Biochemist: The target is a DUF309 domain-containing protein from a Chloroflexota bacterium.

Target sequence: MSAPDDVDPGEDSAVAVGDHADRGDFSGTSKRRQGPYSAARCGESPPTELLEGIHQFNAGEFFDQHETLETLWRATEDDVRYLYQGILLVGVGFYHLGRGNYHGAQAKLAAGIEMLGWFAPTCQSVDVADLIARANRCLADVRELGPERLGEFDGSIIPRVRLLNAE

Starting binder: MSEYKELTEEDLKKIKKILKENKRLKELVEYYVDTGLLPEGEEVDIDDLIDVEIYLFDKLYDYGIKVSKKDAKLIAMYLQKLVKEKKAQ

Predicted complex (target, then binder):
């Protein structure tokens, strides 16, 4: 195959994309992050990168867990990838919270919690139901405090991601 | 001093080549610049590259656009740069 034929049909028809907001119809939209997602692979052992990301999350290294889980998520073709992204999003919510970014904290916590719902109660040894419950508590407290009182958030309630067979 | 670096000329050449080879990605970038990353019901903090990356990577997957993680990060930086420049007018 020759690259000189990069006959980019990229304007393939110049069909009304973009300005009609129909991109979701061509390949997807942000609303596809609402599922449904198959939990068929939830019975599998956690991959090594998931365990690494959880270790980082539980150490409060929320930027690092995002990098680790992002790599795993991008490498996973199955819907179980959204378990990894759900944890990643909750962690990014706490990253924003630690930086005093109210909007980022509440938006990412909410998005991660919603995504994780498809994998409750347990997926790949992760106690998903516990994470959802504890993250929801944090989200409620963040929202009650609001942007001006965010510094009053009790960081001691930030959850650890629990592994059901970790001991 | 923060080590926030500008995209180099070499980076920009690579980005432009990727966009030329992936017309749907080019359209996506143009859409975000034109619309300001305001998908219905969501908000992305353009000042935080982590938010830009997460949103862009979701769209890349949804559209079936395959680029390496390194290249996708370059696209996210480029998108952030363009949107910030538009907002700074």
């Amino acid at each position: 195959m020759s690259a000189p034929d990069d006959v980019d049909p990229g304007e393939d028809s110049a069909v009304a994309v973009g300005d009609h907001a129909d991109r979701g119809d061509f390949s997807g939209t942000s609303k596809r992050r609402q599922g449904p997602y198959s939990a068929a692979r939830c019975g599998e052992s956690p991959p090594t990168e998931l365990l690494e990301g959880i270790h980082q999350f539980n150490a409060g290294e929320f930027f690092d867990q995002h990098e680790t889980l992002e790599t795993l998520w991008r490498a996973t073709e199955d819907d179980v990838r959204y378990l990894y992204q759900g944890i990643l999003l909750v962690g990014v919510g706490f990253y924003h919270l630690g930086r005093g970014n109210y909007h980022g904290a509440q938006a990412k916590l909410a998005a991660g919690i919603e995504m994780l719902g498809w994998f409750a109660p347990t997926c790949q040894s992760v106690d998903v139901a516990d994470l959802i419950a504890r993250a929801n508590r944090c989200l409620a407290d963040v929202r009650e405090l609001g942007p001006e009182r965010l510094g009053e958030f009790d960081g001691s309630i930030i959850p650890r991601v629990r592994l059901l067979n970790a001991e | 001093m923060s080590e926030y670096k500008e995209l180099t000329e070499e980076d920009l050449k690579k980005i432009k080549k990727i966009l030329k080879e992936n017309k749907r990605l080019k359209e996506l970038v143009e859409y975000y610049v034109d619309t300001g990353l305001l998908p219905e019901g969501e908000e992305v903090d353009i000042d935080d590259l982590i938010d830009v990356e997460i949103y862009l990577f979701d769209k890349l997957y949804d559209y079936g656009i395959k680029v390496s993680k390194k290249d996708a990060k370059l696209i996210a930086m480029y998108l952030q740069k363009l949107v910030k420049e538009k907002k700074a007018q």

Structural biologist: Every structure and binding outcome here is computed, not measured.

Biochemist: In the first trial, does I50Q+D51Y+V67Y cost the binder anything?

Structural biologist: Yes, predicted binding falls sharply, so the start remains the baseline. On helix 3, I50 nestles against the target's F63, H66, V92 and Y95; glutamine keeps only F63. Position 51 trades its bonds to the target's H96 and K108 for Y95, R99 and N101, while loop residue Y67 reaches the target's F26 and E70. The binder docks differently, and no single edit can be blamed.

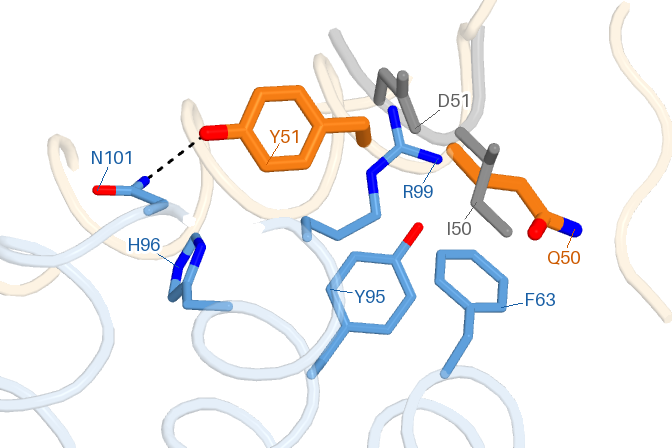
I50Q and D51Y near target F63, Y95, H96 and R99, with the old binder overlaid on the new pose, old side chains gray, new ones orange and target residues blue. These views use one predicted model apiece and draw its polar contacts as dashes; the text goes by what most predictions agree on, which may be fewer bonds.

Biochemist: Which binds more tightly, K23L+D51N+K69R or the baseline?

Structural biologist: The baseline, by a wide predicted margin. Position 23 makes no lasting contact either way. N51 still hydrogen-bonds to the target's H96 but lacks the charge to pair with K108. On helix 4, R69 keeps the target's E67 and T71 but loses E70 and R74. The missing salt bridges may be responsible.

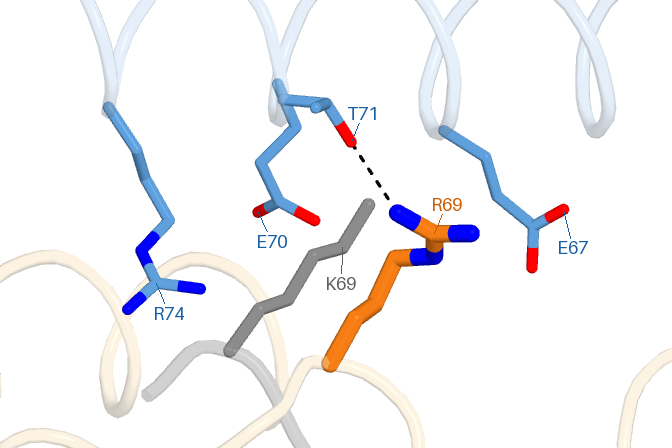
K69R beside target E67, E70, T71 and R74.

Biochemist: Would E43H be a step backward?

Structural biologist: No, the prediction is more like standing still. This loop residue loses its hydrogen bond to the target's H103 but stays against it, and gains a backbone hydrogen bond to K108. Glutamate seems dispensable here.

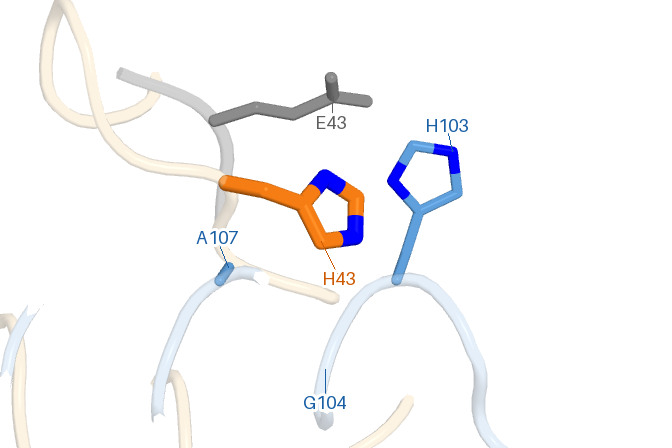
E43H near target H103, with the old binder overlaid on the new pose.

Biochemist: Is Y61T+D62N+Y63N worth it?

Structural biologist: Probably not; binding is predicted to fall. On helix 3, Y61 rests against the target's R81 and hydrogen-bonds to the E77 backbone, whereas threonine only grazes W73 and R81. Previously unengaged, position 62 now brushes the target's S30, K31 and R33, and position 63 meets F26. The binder's D48 also loses the target's R99 and N101.

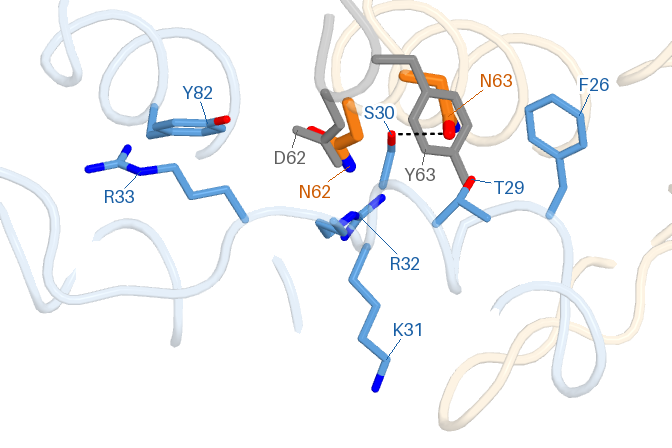
Y63N and D62N near target F26, S30, K31 and R33.

Biochemist: Will the target be bound less tightly after Y61T alone?

Structural biologist: Yes, far less tightly in the prediction, with no reliable placement of the binder. A short, branched threonine probably cannot replace the ring lying against the target's R81.

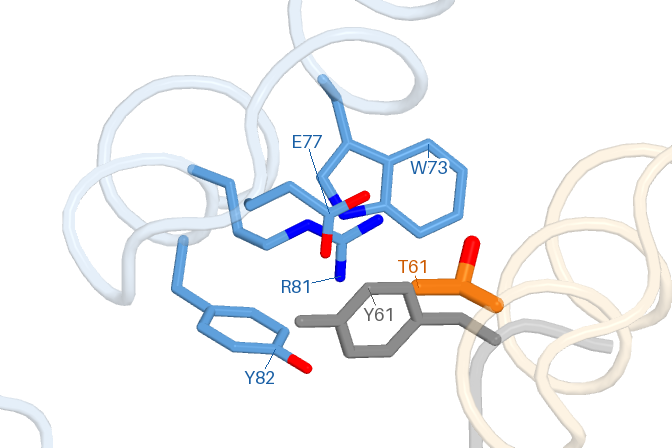
Y61T near target W73, E77 and R81, with the variant overlaid on the earlier pose.

Biochemist: Does Y61Q cost us anything?

Structural biologist: Yes, predicted binding drops steeply, and again the docking is uncertain. Glutamine is longer than threonine and can hydrogen-bond, so the aromatic face may be what both lack.

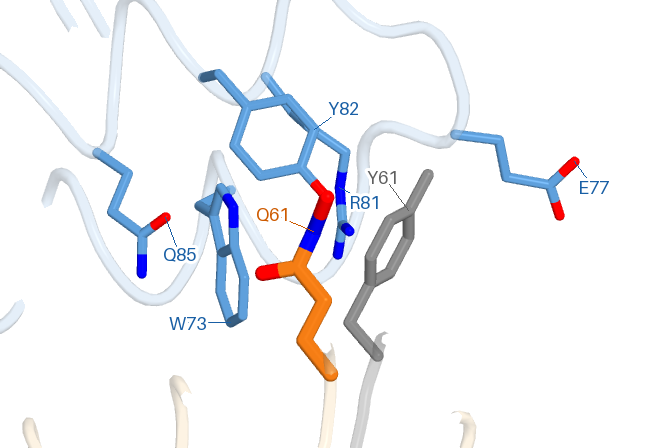
Y61Q near target W73, E77 and R81.

Biochemist: Compare S68Q with the baseline: which holds tighter?

Structural biologist: Neither; their predictions look equivalent. Both side chains merely skim the target's R74 from a loop, so little seems to depend on them.

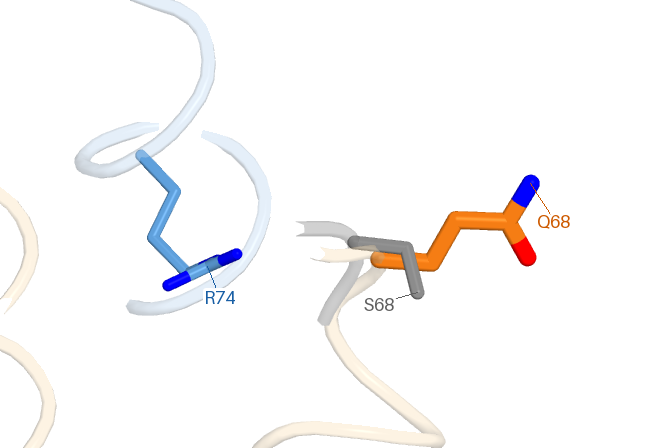
S68Q beside target R74.

Biochemist: Would K69F set the binder back?

Structural biologist: Yes, modelled binding worsens. Lysine forms salt bridges with the target's E67 and E70 and hydrogen-bonds to T71. Phenylalanine leans against those glutamates but offers neither charge nor a hydrogen-bond donor, probably a poor match for an acidic patch.

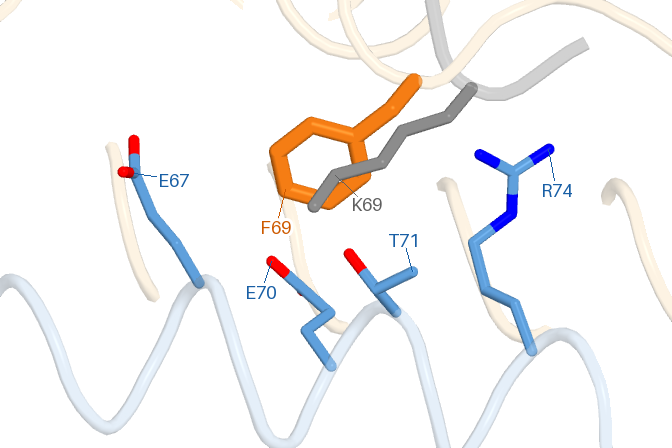
K69F beside target E67, E70, T71 and R74.

Biochemist: Is D51Q+D58Y+K69W worth making?

Structural biologist: Probably not; a large loss is predicted. It removes the charges that pair with the target's K108, E67 and E70, along with the aspartate that touches W73 and hydrogen-bonds to Q85. No dependable arrangement emerges, so I cannot describe new contacts.

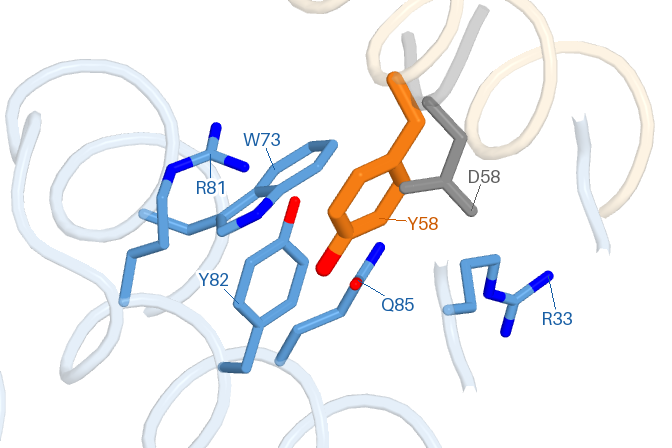
D58Y near target W73, R81 and Q85, with the variant overlaid on the earlier pose.

Biochemist: Does D58Y by itself loosen the grip?

Structural biologist: Yes, greatly, according to the prediction, and the binder again has no trustworthy position. Tyrosine may be too bulky for this helix 3 site beside the target's W73 and Q85. This edit could account for the previous loss, though its companions may also hurt.

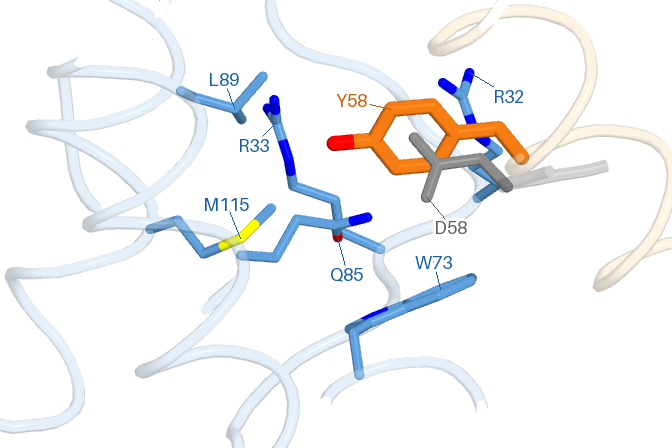
D58Y near target R33, W73 and Q85.

Biochemist: Is there a cost to E27Q?

Structural biologist: No cost; predicted binding holds. On helix 2, glutamate has no stable partner and glutamine just brushes the target's F26, so the charge seems unimportant.

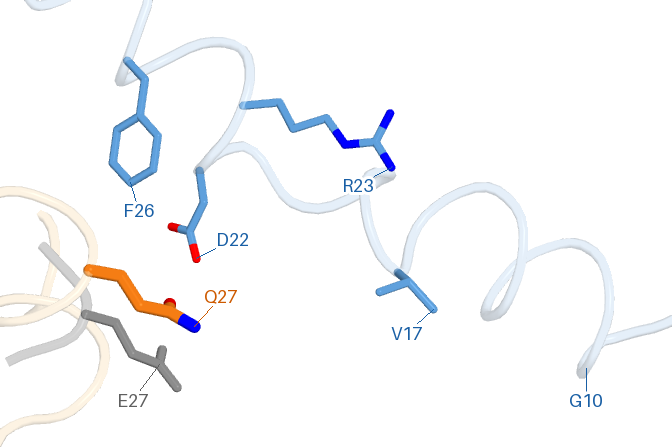
E27Q near target R23 and F26.

Biochemist: Which binds better, I50V or the baseline?

Structural biologist: The baseline is predicted to, by far. Valine keeps the target's F63, H66 and V92 but no longer reaches Y95. The binder also moves, breaking the hydrogen bonds from its D48, D51 and D58 to the target's N101, H96 and Q85, respectively. Isoleucine's extra carbon apparently helps seat the whole helix.

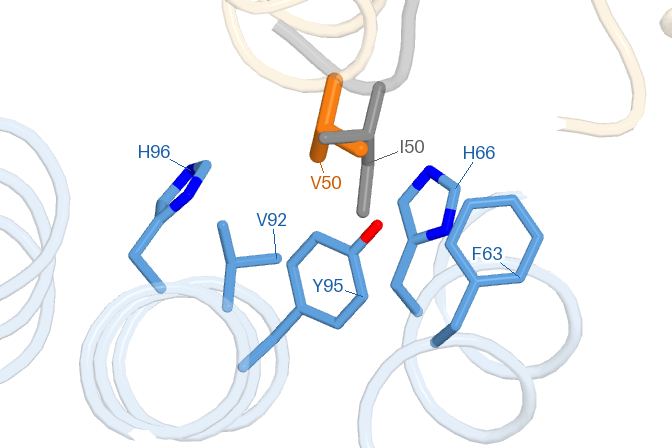
I50V among target F63, H66, V92 and Y95.

Biochemist: Would E43L+K59Y+Y61R be a step backward?

Structural biologist: Yes, a large one in the prediction. L43 stays against the target's H103 without a hydrogen bond, and the faint contact at 59 moves from S30 to F26. R61 hydrogen-bonds to the target's backbone at R74 and T76 but puts a positive charge beside R81. Losing tyrosine is a plausible cause, given the earlier trials, though it isn't isolated here.

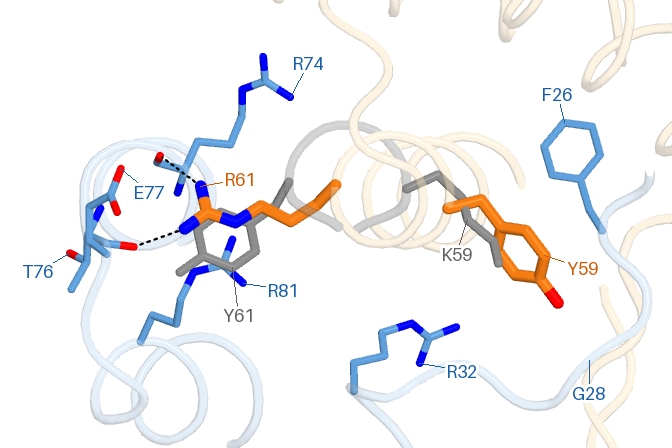
Y61R and K59Y near target F26, R74, T76 and R81.

Biochemist: What about Y63N alone: worth it?

Structural biologist: Probably, yes. A gain is predicted, and this becomes the baseline. Tyrosine has no lasting target contact, whereas asparagine sits against the target's F26. The binder resettles, bringing its E3 against the target's F63, while its D58 leaves W73 and its Y61 loses the bond to E77. The smaller residue may accommodate the F26 loop better. Its earlier combination with Y61T probably masked the benefit.

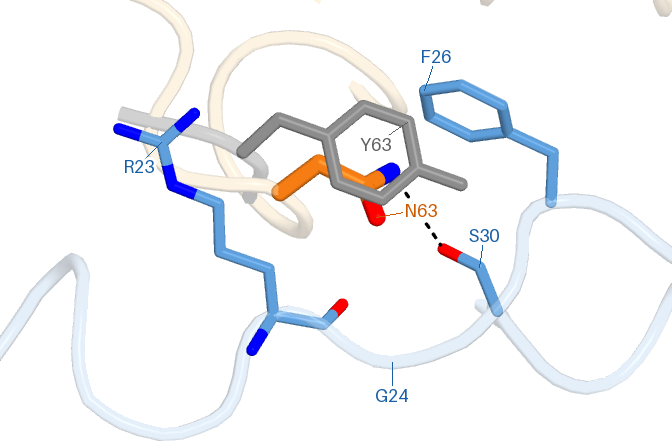
Y63N near target F26 and S30, with the old binder overlaid on the new pose.

Biochemist: Will the target be held less tightly after L38E?

Structural biologist: No, about equally tightly in the model. Neither residue engages the target from this loop.

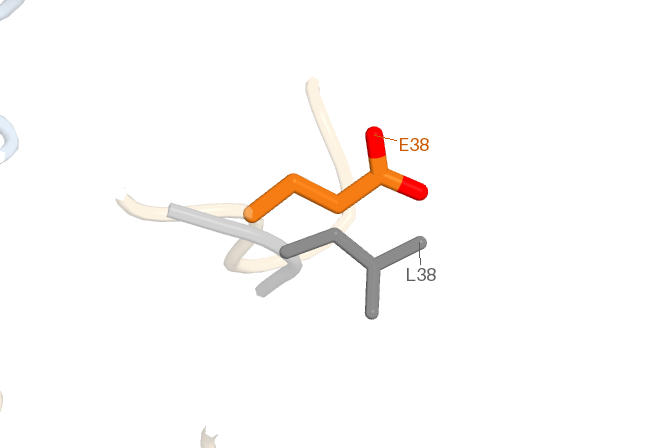
L38E, with no target residue close enough to draw.

Biochemist: Does L38E+P39E+D48E cost us binding?

Structural biologist: No, it gains predicted binding, and all three edits enter the baseline. E38 remains unengaged, while E39 newly touches the target's S27. In its loop, E48 keeps the aspartate's partners: contact with the target's H96, a salt bridge to R99 and a hydrogen bond to N101. The binder's Y32 and E42 also pick up the target's F26 and R33, respectively. L38E alone is neutral, but this trial cannot assign credit.

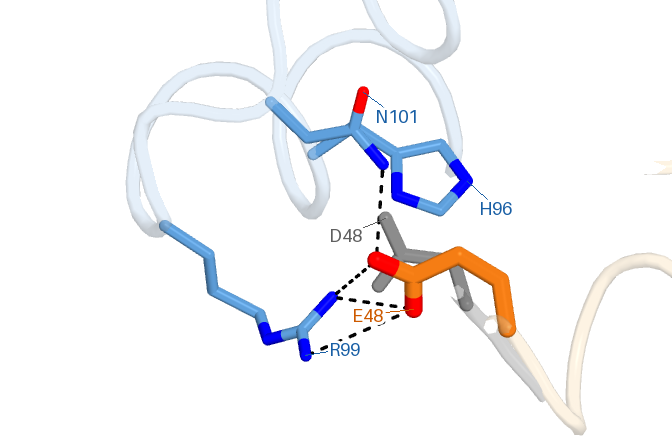
D48E beside target H96, R99 and N101.

Biochemist: Which is tighter, the E39P variant or the baseline?

Structural biologist: Neither; they are predicted to be equivalent. Restoring proline gives up the target's S27 at no evident cost. That points toward D48E in the previous gain, perhaps through its longer reach, but it never appears alone and its unchanged partners don't explain the effect.

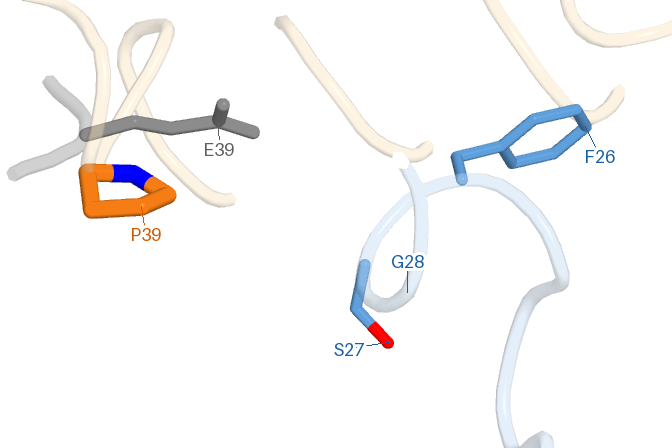
E39P near target F26, S27 and G28.

Biochemist: Would K59E be a step backward?

Structural biologist: No, predicted binding stays level. Either residue only skims the target's loop around T29 and S30. The binder's Y32 and E42 lose the target's F26 and R33, while its E42 and E43 gain backbone hydrogen bonds to H103 and K108, possibly compensating.

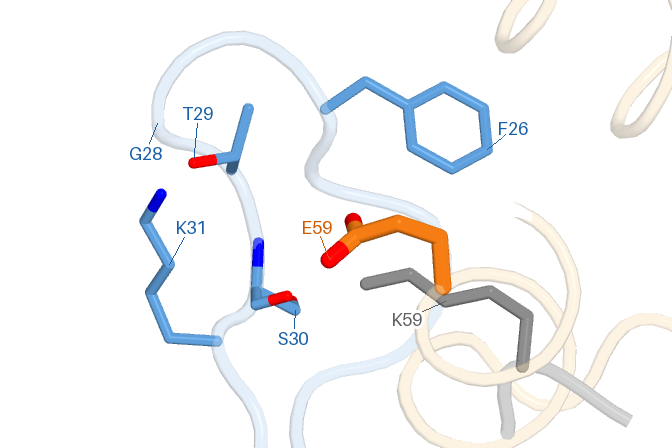
K59E near target T29, S30 and K31.

Biochemist: Which design is best overall, and what does this target want?

Structural biologist: The one carrying L38E+P39E+D48E+Y63N, predicted to bind far better than the start, with a confidently modelled interface.

Final binder: MSEYKELTEEDLKKIKKILKENKRLKELVEYYVDTGLEEEGEEVDIDELIDVEIYLFDKLYDNGIKVSKKDAKLIAMYLQKLVKEKKAQ

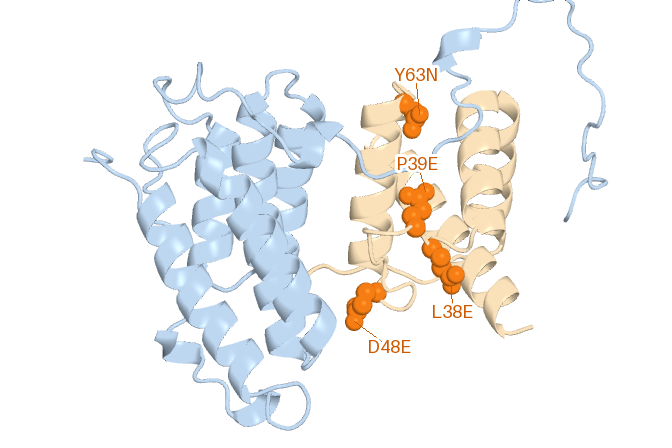
The whole final complex, with the target pale blue, the binder pale orange and side chains that differ from the start as orange spheres.

Structural biologist: The predictions favor a hydrophobic core on binder helix 3: isoleucine at 50 against the target's F63, V92 and Y95, and tyrosine at 61 against R81. The binder's I54 and F57, never edited, cover the target's L88, L89 and W73.

Around that core, they favor complementary charges: lysine at binder position 69 for the target's E67 and E70, glutamate at 48 for R99, and aspartate at 58, which finally pairs with R33. Aspartate at 51, facing the target's H96 and K108, looks worth keeping, though it changes only in combinations. Asparagine at 63 is preferred to tyrosine beside the target's F26.

Binder positions 27, 38, 39, 43, 59 and 68 tolerate the edits tried. The predictions argue against shortening I50, removing the ring at 61, or putting an aromatic side chain at 58 or 69.